The binder covers a mixed surface on a DUF3846 domain-containing protein from Bacillota: a partly hydrophobic patch of strands, the edge of a helix, several acidic loops and a C-terminal tail rich in aromatic residues. The binder is a nanobody (VHH). All structures and binding outcomes described here are computed predictions, not measurements.

Target sequence: MKEKEIKVLRVKPHEHPEVYMLKNTLEAMQEAVGGYIDIVGLDDNVCILLNDEGKLIGLEGNRRIGSDIIVGDFFVCGSDEEGNLTSLSEEALDTYTKIFYEPQEFTKEEIEETTVIEFYTFE

Starting nanobody: EVQLVESGGGLVQPGRSLTLSCAASGFTFIIKTMGWYRQAPGKQRELVAAIYSRRTKYADSVKGRFTISRDNAKNSIYLQMNSLRPEDTALYYCAAELFLKPGVLYWGQGTQVTVSS

A model of the two together, with the target as the first chain:
């Protein structure tokens, strides 16, 4: 049975991360990110929940992760081997709070350089 | 674990309409993309339509006649098939891809659509 609410880390632009209880439903996730969702794996059993169209609709730059710049609010979540979202462990909460602690600033040009559109999942 | 159940197939006359449905079930999976493929006897399976977010994709042979839609609350997609032709006769399969299992497609058992006089 999936958890009704999951303990996650909410990261807003210009803010430090904060522990957040997110309802484990598609509707709540869409409301939280402000639109259609995307989910990207970050590490073993850790992923991020973000707005699928954030760069196209002009959401504000938040944090760089690897070569990508994440825009808008995002949520660090746990995941299991079956692809379900789960609560973060206390260790993961501590780790990612430290990783995302300091807000970052980005120009529109920096964000646009990371925009990628993919259409080919189904051929 | 993810199960796809298609419905709505049948025998119809040319020029008529059908609506196919596909419901996804299984524990707590977040589904990224869903779509419809079809396979006619003696032919390769081909993509008919897919939907991801606000984006849709259609095979050229069905553009303007078929419409895919999605109800995320029900984890379901629909294929509205208008102006059906004998060439649309095929076994129609629902397919899904999960966010956290990229490149892995889950398939339904298929529903038969036959367009004949």
């Amino acid at each position: 049975m999936k958890e009704k609410e999951i303990k996650v880390l909410r990261v807003k632009p210009h803010e430090h991360p904060e522990v957040y209880m997110l309802k484990n439903t598609l509707e709540a996730m869409q409301e939280a990110v402000g639109g259609y969702i995307d989910i990207v794996g970050l590490d073993d059993n850790v992923c991020i929940l973000l707005n699928d169209e954030g760069k196209l609709i002009g959401l504000e730059g938040n944090r760089r992760i690897g070569s990508d710049i994440i825009v808008g609010d995002f949520f660090v979540c746990g995941s299991d081997e079956e692809g379900n979202l789960t609560s973060l462990s206390e260790e993961a909460l501590d780790t990612y709070t430290k990783i995302f602690y300091e807000p970052q600033e980005f120009t529109k040009e920096e964000i646009e350089e990371t925009t990628v559109i993919e259409f080919y999942t189904f051929e | 674990e993810v199960q796809l159940v298609e419905s709505g197939g049948g025998l119809v006359q040319p020029g008529r309409s059908l609506t196919l449905s596909c419901a996804a079930s299984g524990f707590t999976f977040i589904i990224k993309t869903m779509g419809w493929y079809r396979q006619a006897p003696g032919k390769q399976r081909e993509l008919v339509a897919a939907i991801y977010s606000r984006r849709t994709k259609y095979a050229d042979s069905v553009k303007g006649r078929f419409t895919i839609s999605r109800d995320n609350a029900k984890n379901s997609i629909y294929l509205q098939m208008n102006s059906l032709r004998p060439e649309d006769t095929a076994l129609y399969y629902c397919a899904a891809e999960l966010f956290l299992k990229p490149g892995v497609l889950y398939w339904g058992q298929g529903t038969q659509v036959t367009v004949s006089s």

Numbering is sequential along each chain and follows no antibody scheme. Residues belong to the nanobody unless marked as the target's.

In the starting model, CDR3 lays F99 and L100 on the strands around target I39, and CDR1 lies against target K2 and N84. CDR2 meets the acidic target pair D52 and E53. T33, Y37, L47, A50, A95 and L105 surround target F122 in the tail. Each round makes replacements in the best design so far, initially this one, and is compared with it.

Round 1 combines A96G and L105Y in CDR3, and predicted affinity decreases. L105 originally rests against target F122, which A96 only grazes. The variant has no reliable pose, so its contacts are unknown. Tyrosine may crowd the target's ring, or glycine may loosen the base of the loop.

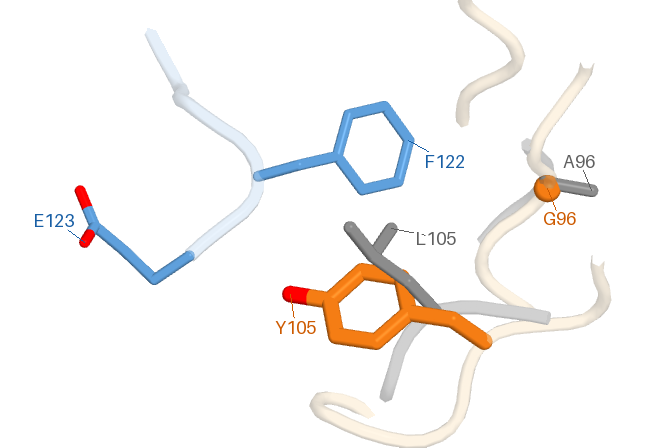
L105Y and A96G near target F122 and E123, with old side chains in gray, new ones in orange and target residues in blue. These views use one predicted model apiece and draw its polar contacts as dashes; some don't hold up in repeat predictions, and the text doesn't count them.

Round 2 introduces G35L in CDR1 and L100Y in CDR3, and the modelled interface deteriorates sharply. G35 lies at the fringe of target F122, while L100 fits against target I39, C47 and G83. Both replacements add bulk, so crowding at either site could explain why the variant cannot be placed with confidence.

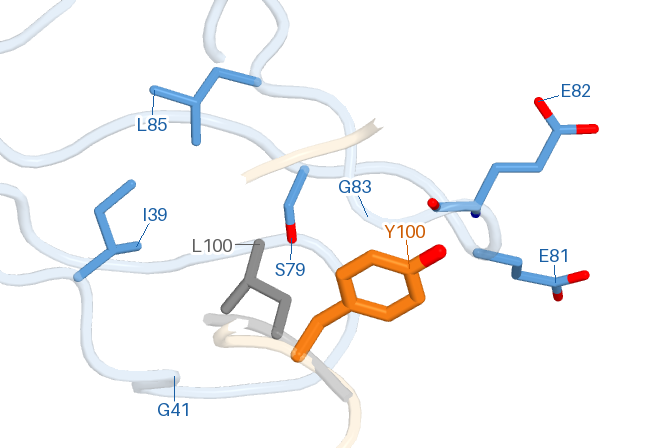
L100Y overlaid on the earlier pose, near target I39, S79 and G83.

Round 3, with K32H in CDR1 and A96W in CDR3, gives a much poorer predicted binder. K32 has no stable partner on the target, and A96 only brushes target F122. These sparse contacts do not explain the loss, and the new pose is too uncertain to interpret.

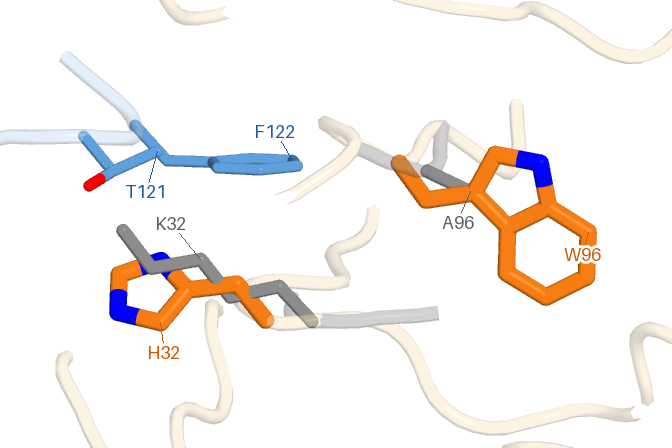
K32H and A96W overlaid on the earlier pose, beside target T121 and F122.

Round 4 makes T33R in CDR1 and Y52R in CDR2, and predicted affinity is essentially unchanged. R33 keeps the threonine's contact with target F122 and adds hydrogen bonds to target T121 and the backbone of target F119. R52 exchanges a hydrogen bond to target D52 for salt bridges with target D38, D52 and E118.

Elsewhere, F29 gains target K2, but L47 loses target E123 and K57 loses its hydrogen bond to the tail. These losses, along with the cost of stripping water from charged groups, may cancel the gains. Neither replacement is carried forward.

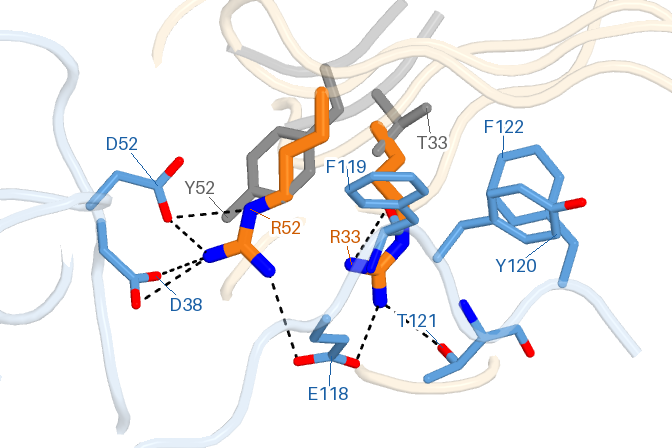
Y52R and T33R with target D38, D52 and E118 through F122.

Round 5 pairs I30P in CDR1 with F99Y in CDR3 and is predicted to diminish binding greatly. Beforehand, I30 touches target I39, and F99 lies across target I37, D38 and I39. No dependable pose emerges afterwards. Proline may distort CDR1, or the tyrosine hydroxyl may be buried without a partner.

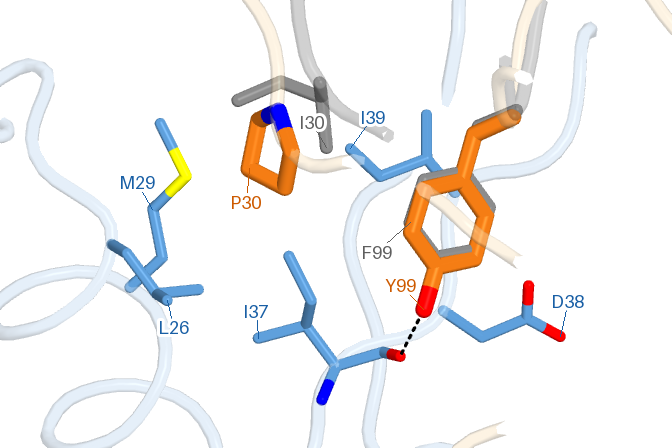
F99Y and I30P with target L26, M29 and I37 through I39.

In round 6, T28Y in CDR1 and R54S in CDR2 yield a poorer predicted binder. T28 touches target K2 and hydrogen-bonds to target N84, while R54 lies on target Y36 and forms a salt bridge with target E53. The new contacts are uncertain, but serine cannot supply that bridge, and tyrosine may not fit the threonine's place.

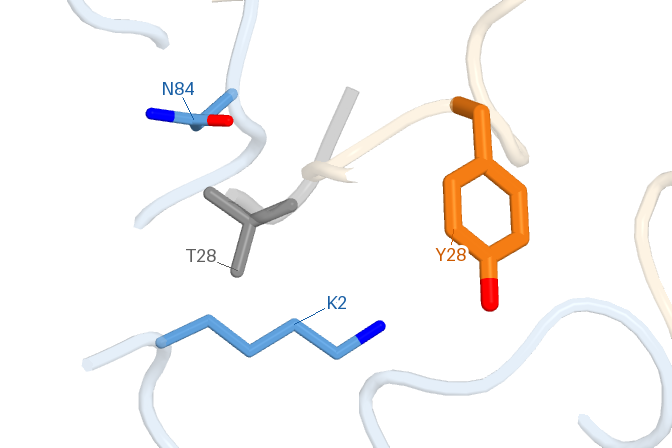
T28Y overlaid on the earlier pose, beside target K2 and N84.

Round 7 tests K57R in CDR2 with F99G in CDR3, and predicted affinity decreases steeply. K57 donates a hydrogen bond to the backbone of target F122, as arginine also could in principle. Glycine removes the whole ring that covers target I37 through I39, making it the likelier cause, although there is no trustworthy pose to confirm this.

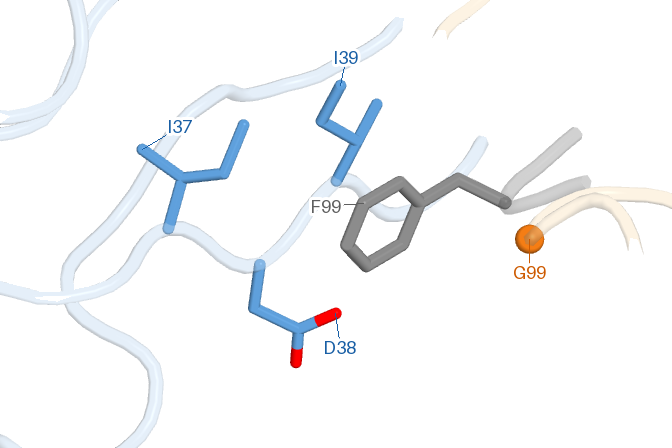
F99G overlaid on the earlier pose, against target I37, D38 and I39.

Round 8 brings Y52W in CDR2 and L100I in CDR3, and the modelled interface deteriorates severely. The variant's placement is unresolved. Tryptophan lacks the hydroxyl with which Y52 can bond to target D52. Isoleucine is as hydrophobic as leucine but branches nearer the backbone, which may spoil the fit against target I39, C47 and G83.

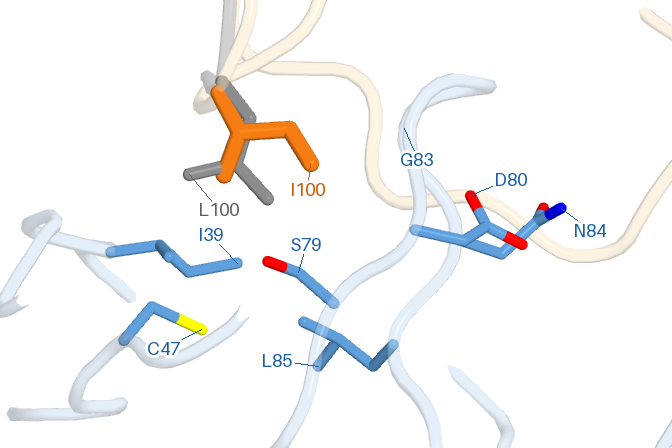
L100I among target I39, C47, S79, G83 and L85.

Round 9 applies M34I in CDR1 and F99L in CDR3, producing a far poorer predicted binder. M34 makes only marginal contact with target F122, and a β-branched residue there could disturb the nanobody's own packing. Leucine at 99 may cover target I37 through I39 less well than a flat ring. Without a reliable pose, both explanations remain open.

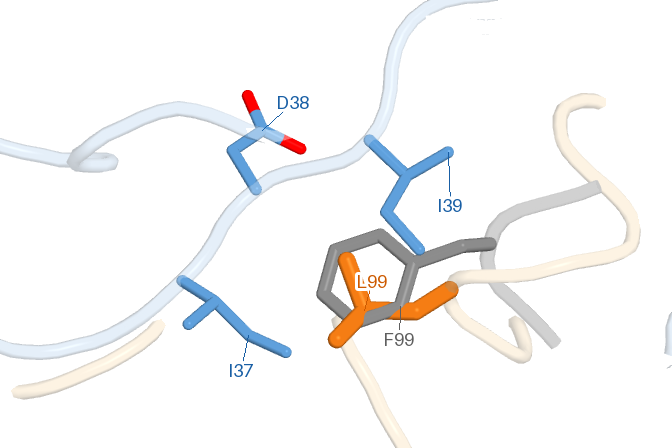
F99L beside target I37, D38 and I39.

Round 10 places E97Y and F99K in CDR3 and is predicted to diminish binding strongly. E97 originally lies against target T121, and the variant's contacts cannot be assigned. Lysine at 99 might pair with target D38, but it would also bring a charge close to the hydrophobic target I37 and I39. The larger residue at 97 may contribute too.

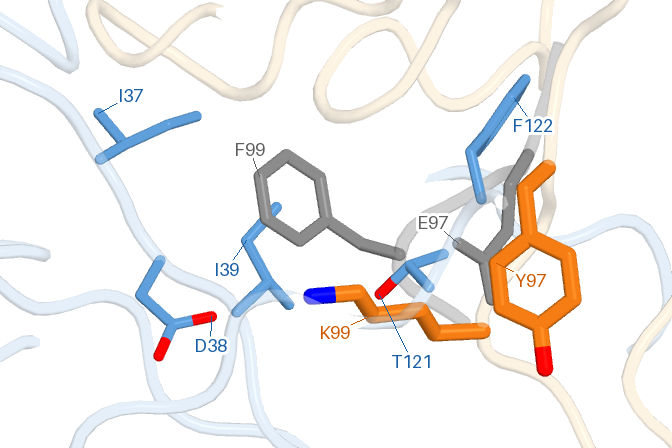
F99K and E97Y overlaid on the earlier pose, with target I37 through I39, T121 and F122.

With L98S and L105H in CDR3, round 11 shows a large decrease in predicted affinity. L98 scarcely reaches target E82, whereas L105 helps enclose target F122. Both leucines become more polar, and no clear binding mode remains. A less hydrophobic seat for the target's phenylalanine is one plausible reason.

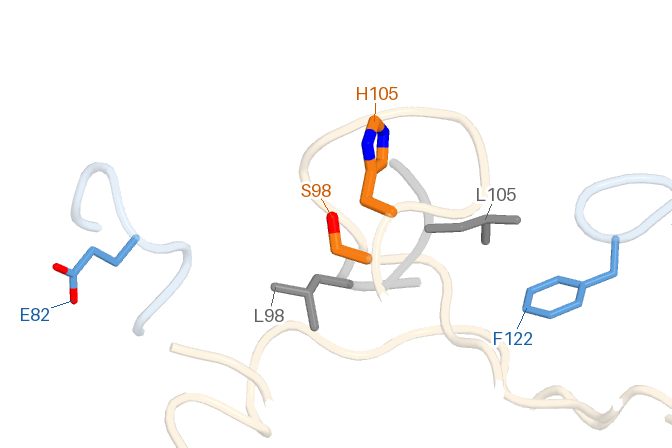
L105H and L98S overlaid on the earlier pose, near target E82 and F122.

Round 12 changes CDR3 through L98F and L100R, and the modelled interface deteriorates greatly. L98 is peripheral, near target E82, but L100 occupies the largely nonpolar site at target I39 and C47. A long, charged arginine probably suits that site badly, though the variant's pose is too doubtful to show it.

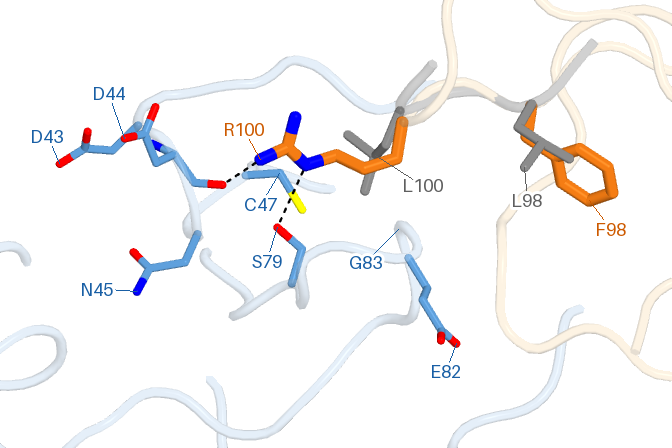
L100R and L98F with target D43, D44, C47, S79 and E82.

Round 13 joins T33I in CDR1 to K57Y in CDR2, and predicted affinity decreases. Both original residues engage target F122, T33 through packing and K57 through a hydrogen bond to its backbone. The variant does not settle into a credible pose, and either replacement could upset the hold on the tail. The starting nanobody is still the best design so far.

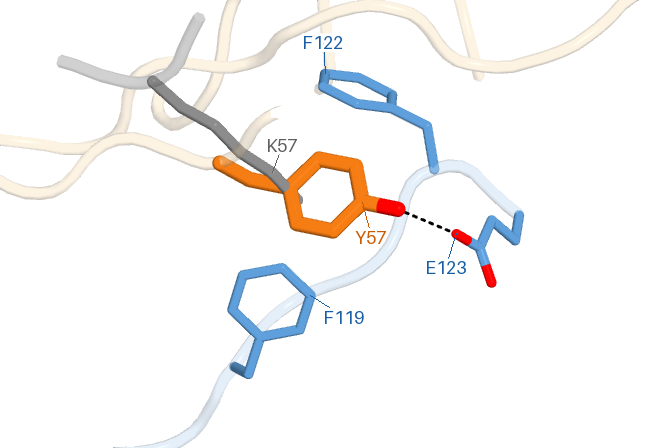
K57Y near target F119, F122 and E123.

Round 14 combines F29G in CDR1 with K57R in CDR2 and is predicted to boost binding. G29 gives up the ring's contact with target E82 but keeps the backbone hydrogen bond to target N84. R57 only skims the tail in this model, without the lysine's hydrogen bond. Elsewhere, I30 gains target I37, L100 gains target L85 and K101 gains target G83, while framework N72 loses target L26.

Removing a bulky ring beside an acidic loop may let CDR1 and CDR3 settle closer, but neither replacement is tested alone. The tolerance of K57R here also points to F99G as the problem in round 7. F29G and K57R are both carried forward.

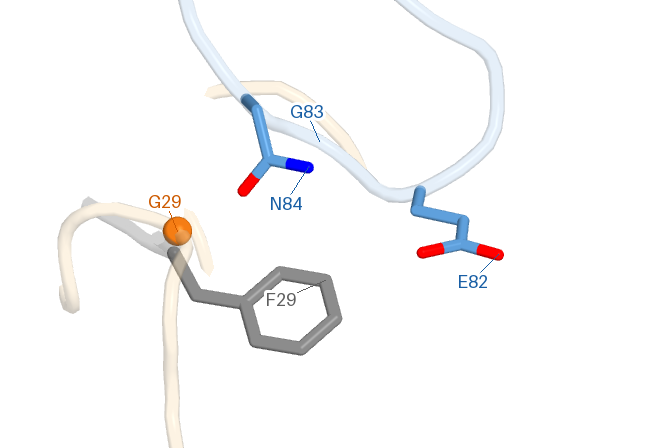
F29G beside target E82, G83 and N84.

Round 15 makes R54K and R55G in CDR2, and the result is a poorer predicted binder. R54 contacts target Y36 and bridges to target E53, whereas K54 touches target E53 and bridges to target D52 and E118. G55 loses both the arginine's salt bridge with target D52 and its packing against target F119, and K101 leaves target G83. New tail contacts from Y52 and E97 apparently do not compensate.

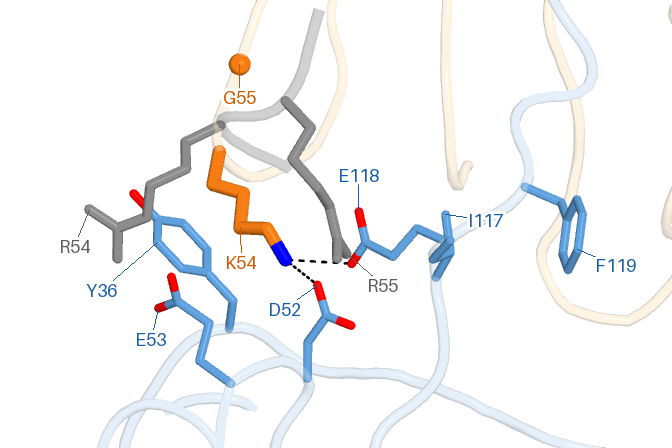
R54K and R55G with target Y36, D52, E53, E118 and F119.

Round 16 introduces M34Y in CDR1 and A96W in CDR3, and the modelled interface deteriorates. Y34 grazes target F122 just as methionine does, and W96 finds no lasting contact. I30 takes over target L85 from L100, and K101 loses target G83. The added bulk gains nothing directly and may shift the loops from within the nanobody.

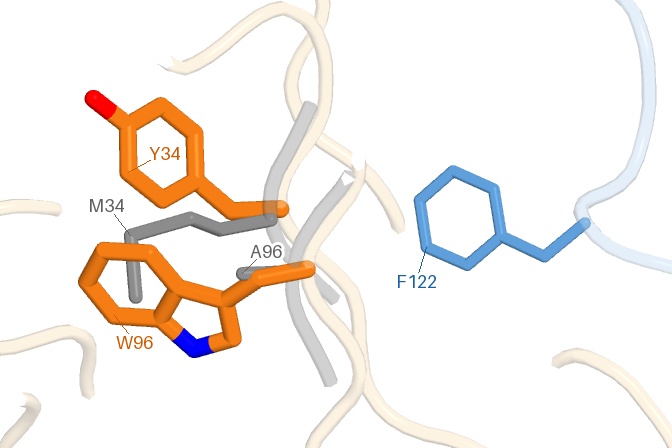
M34Y and A96W near target F122.

Round 17 tests K32W in CDR1 with L100K in CDR3, and predicted affinity decreases sharply. K32 only brushes target Y120, while L100 by now nestles among target I39, C47, S79, G83 and L85. The variant cannot be positioned reliably. As in round 12, a charge in the leucine's site is a likely cost, though the accompanying replacement may also matter.

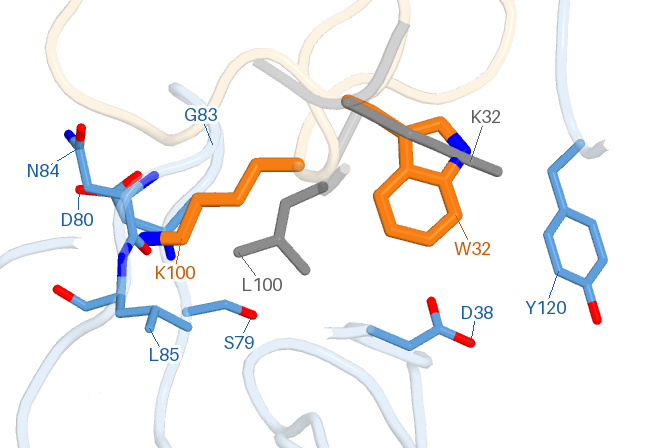
L100K and K32W overlaid on the earlier pose, with target S79, G83, L85 and Y120.

Round 18 places F27N and G29A in CDR1, and the modelled interface improves. F27 has no consistent target contact, whereas N27 lies against target K2 and hydrogen-bonds to target N84. A29 rests on the helix at target L26 and M29, in place of the glycine's backbone bond to target N84.

Nearby, T28 loses its hydrogen bond to target N84, and I30 moves from target M29 and I37 to target G83 and N84. K101 gains a hydrogen bond to the backbone of target E81. CDR1 appears to reseat, with an amide facing polar partners and a methyl group facing hydrophobic ones. Both replacements are kept, and their separate contributions are unknown.

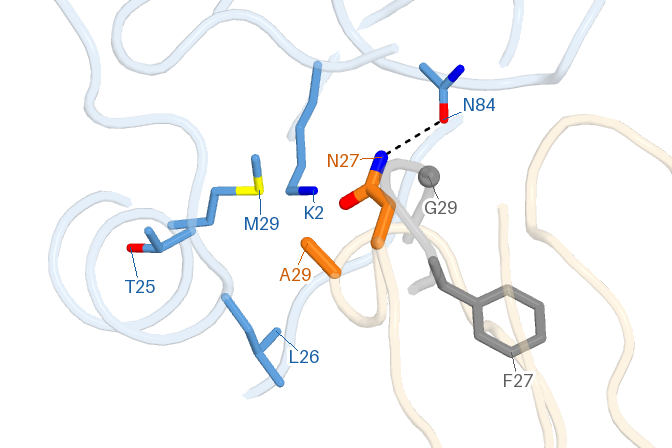
G29A and F27N with target K2, L26, M29 and N84, the earlier binder overlaid on the variant's pose.

Round 19 pairs R54Y with R55S in CDR2 and is predicted to diminish binding. Y54 preserves the packing against target Y36 and E53 but cannot form the salt bridge. S55 holds neither target D52 nor target F119. Together with round 15, this suggests that the acidic loop favors long, positively charged side chains, although neither round separates the two positions.

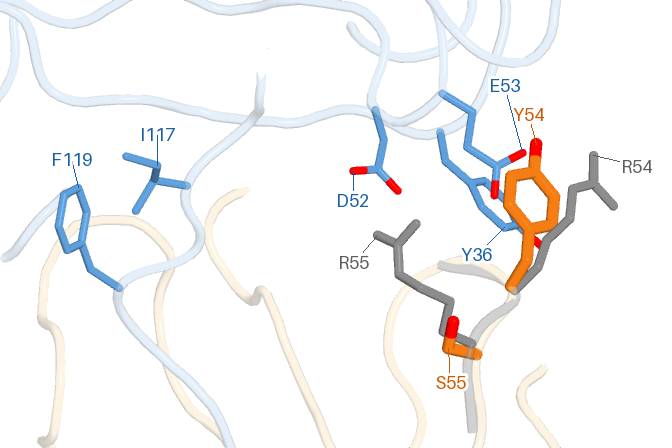
R54Y and R55S with target Y36, D52, E53 and F119.

The best design overall is the round 18 variant, which differs from the start by F27N, F29A and K57R. It is a far better predicted binder than the starting nanobody, and its interface is modelled with moderate confidence. In this model, R57 hydrogen-bonds to the backbone of target F122 and N72 touches target L26. Framework E1 lies close to target E82, a possible source of repulsion.

Final nanobody: EVQLVESGGGLVQPGRSLTLSCAASGNTAIIKTMGWYRQAPGKQRELVAAIYSRRTRYADSVKGRFTISRDNAKNSIYLQMNSLRPEDTALYYCAAELFLKPGVLYWGQGTQVTVSS

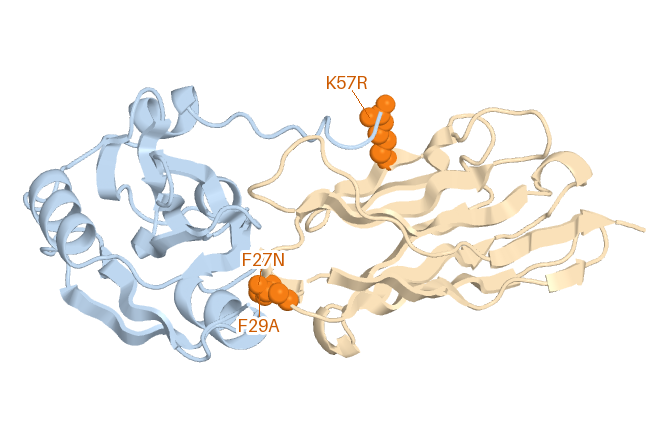
The whole final complex, with the target in pale blue, the binder in pale orange and side chains that differ from the start as orange spheres.

Against this target, the predictions favor two hydrophobic anchors. One is phenylalanine at 99 with leucine at 100, on the strands around target I39. Every variant that alters either is a much poorer predicted binder, even when the change is conservative, although each also carries a second replacement. The other is the enclosure of target F122 by T33, Y37, L47, A50, A95 and L105, with small residues alongside at 35 and 96.

Around these anchors, the predictions favor arginines at 54 and 55 opposite target E53 and D52, and hydrogen-bond donors at 52, 53 and 57. In CDR1, they favor a small residue at 29 facing the target helix, together with asparagine at 27 beside target K2 and N84. They weigh against charge or altered shape at 99 and 100, added bulk at 34, 35 and 96, polar rings at 105, and loss of the CDR2 arginine pair. Extra salt bridges do not necessarily raise predicted affinity.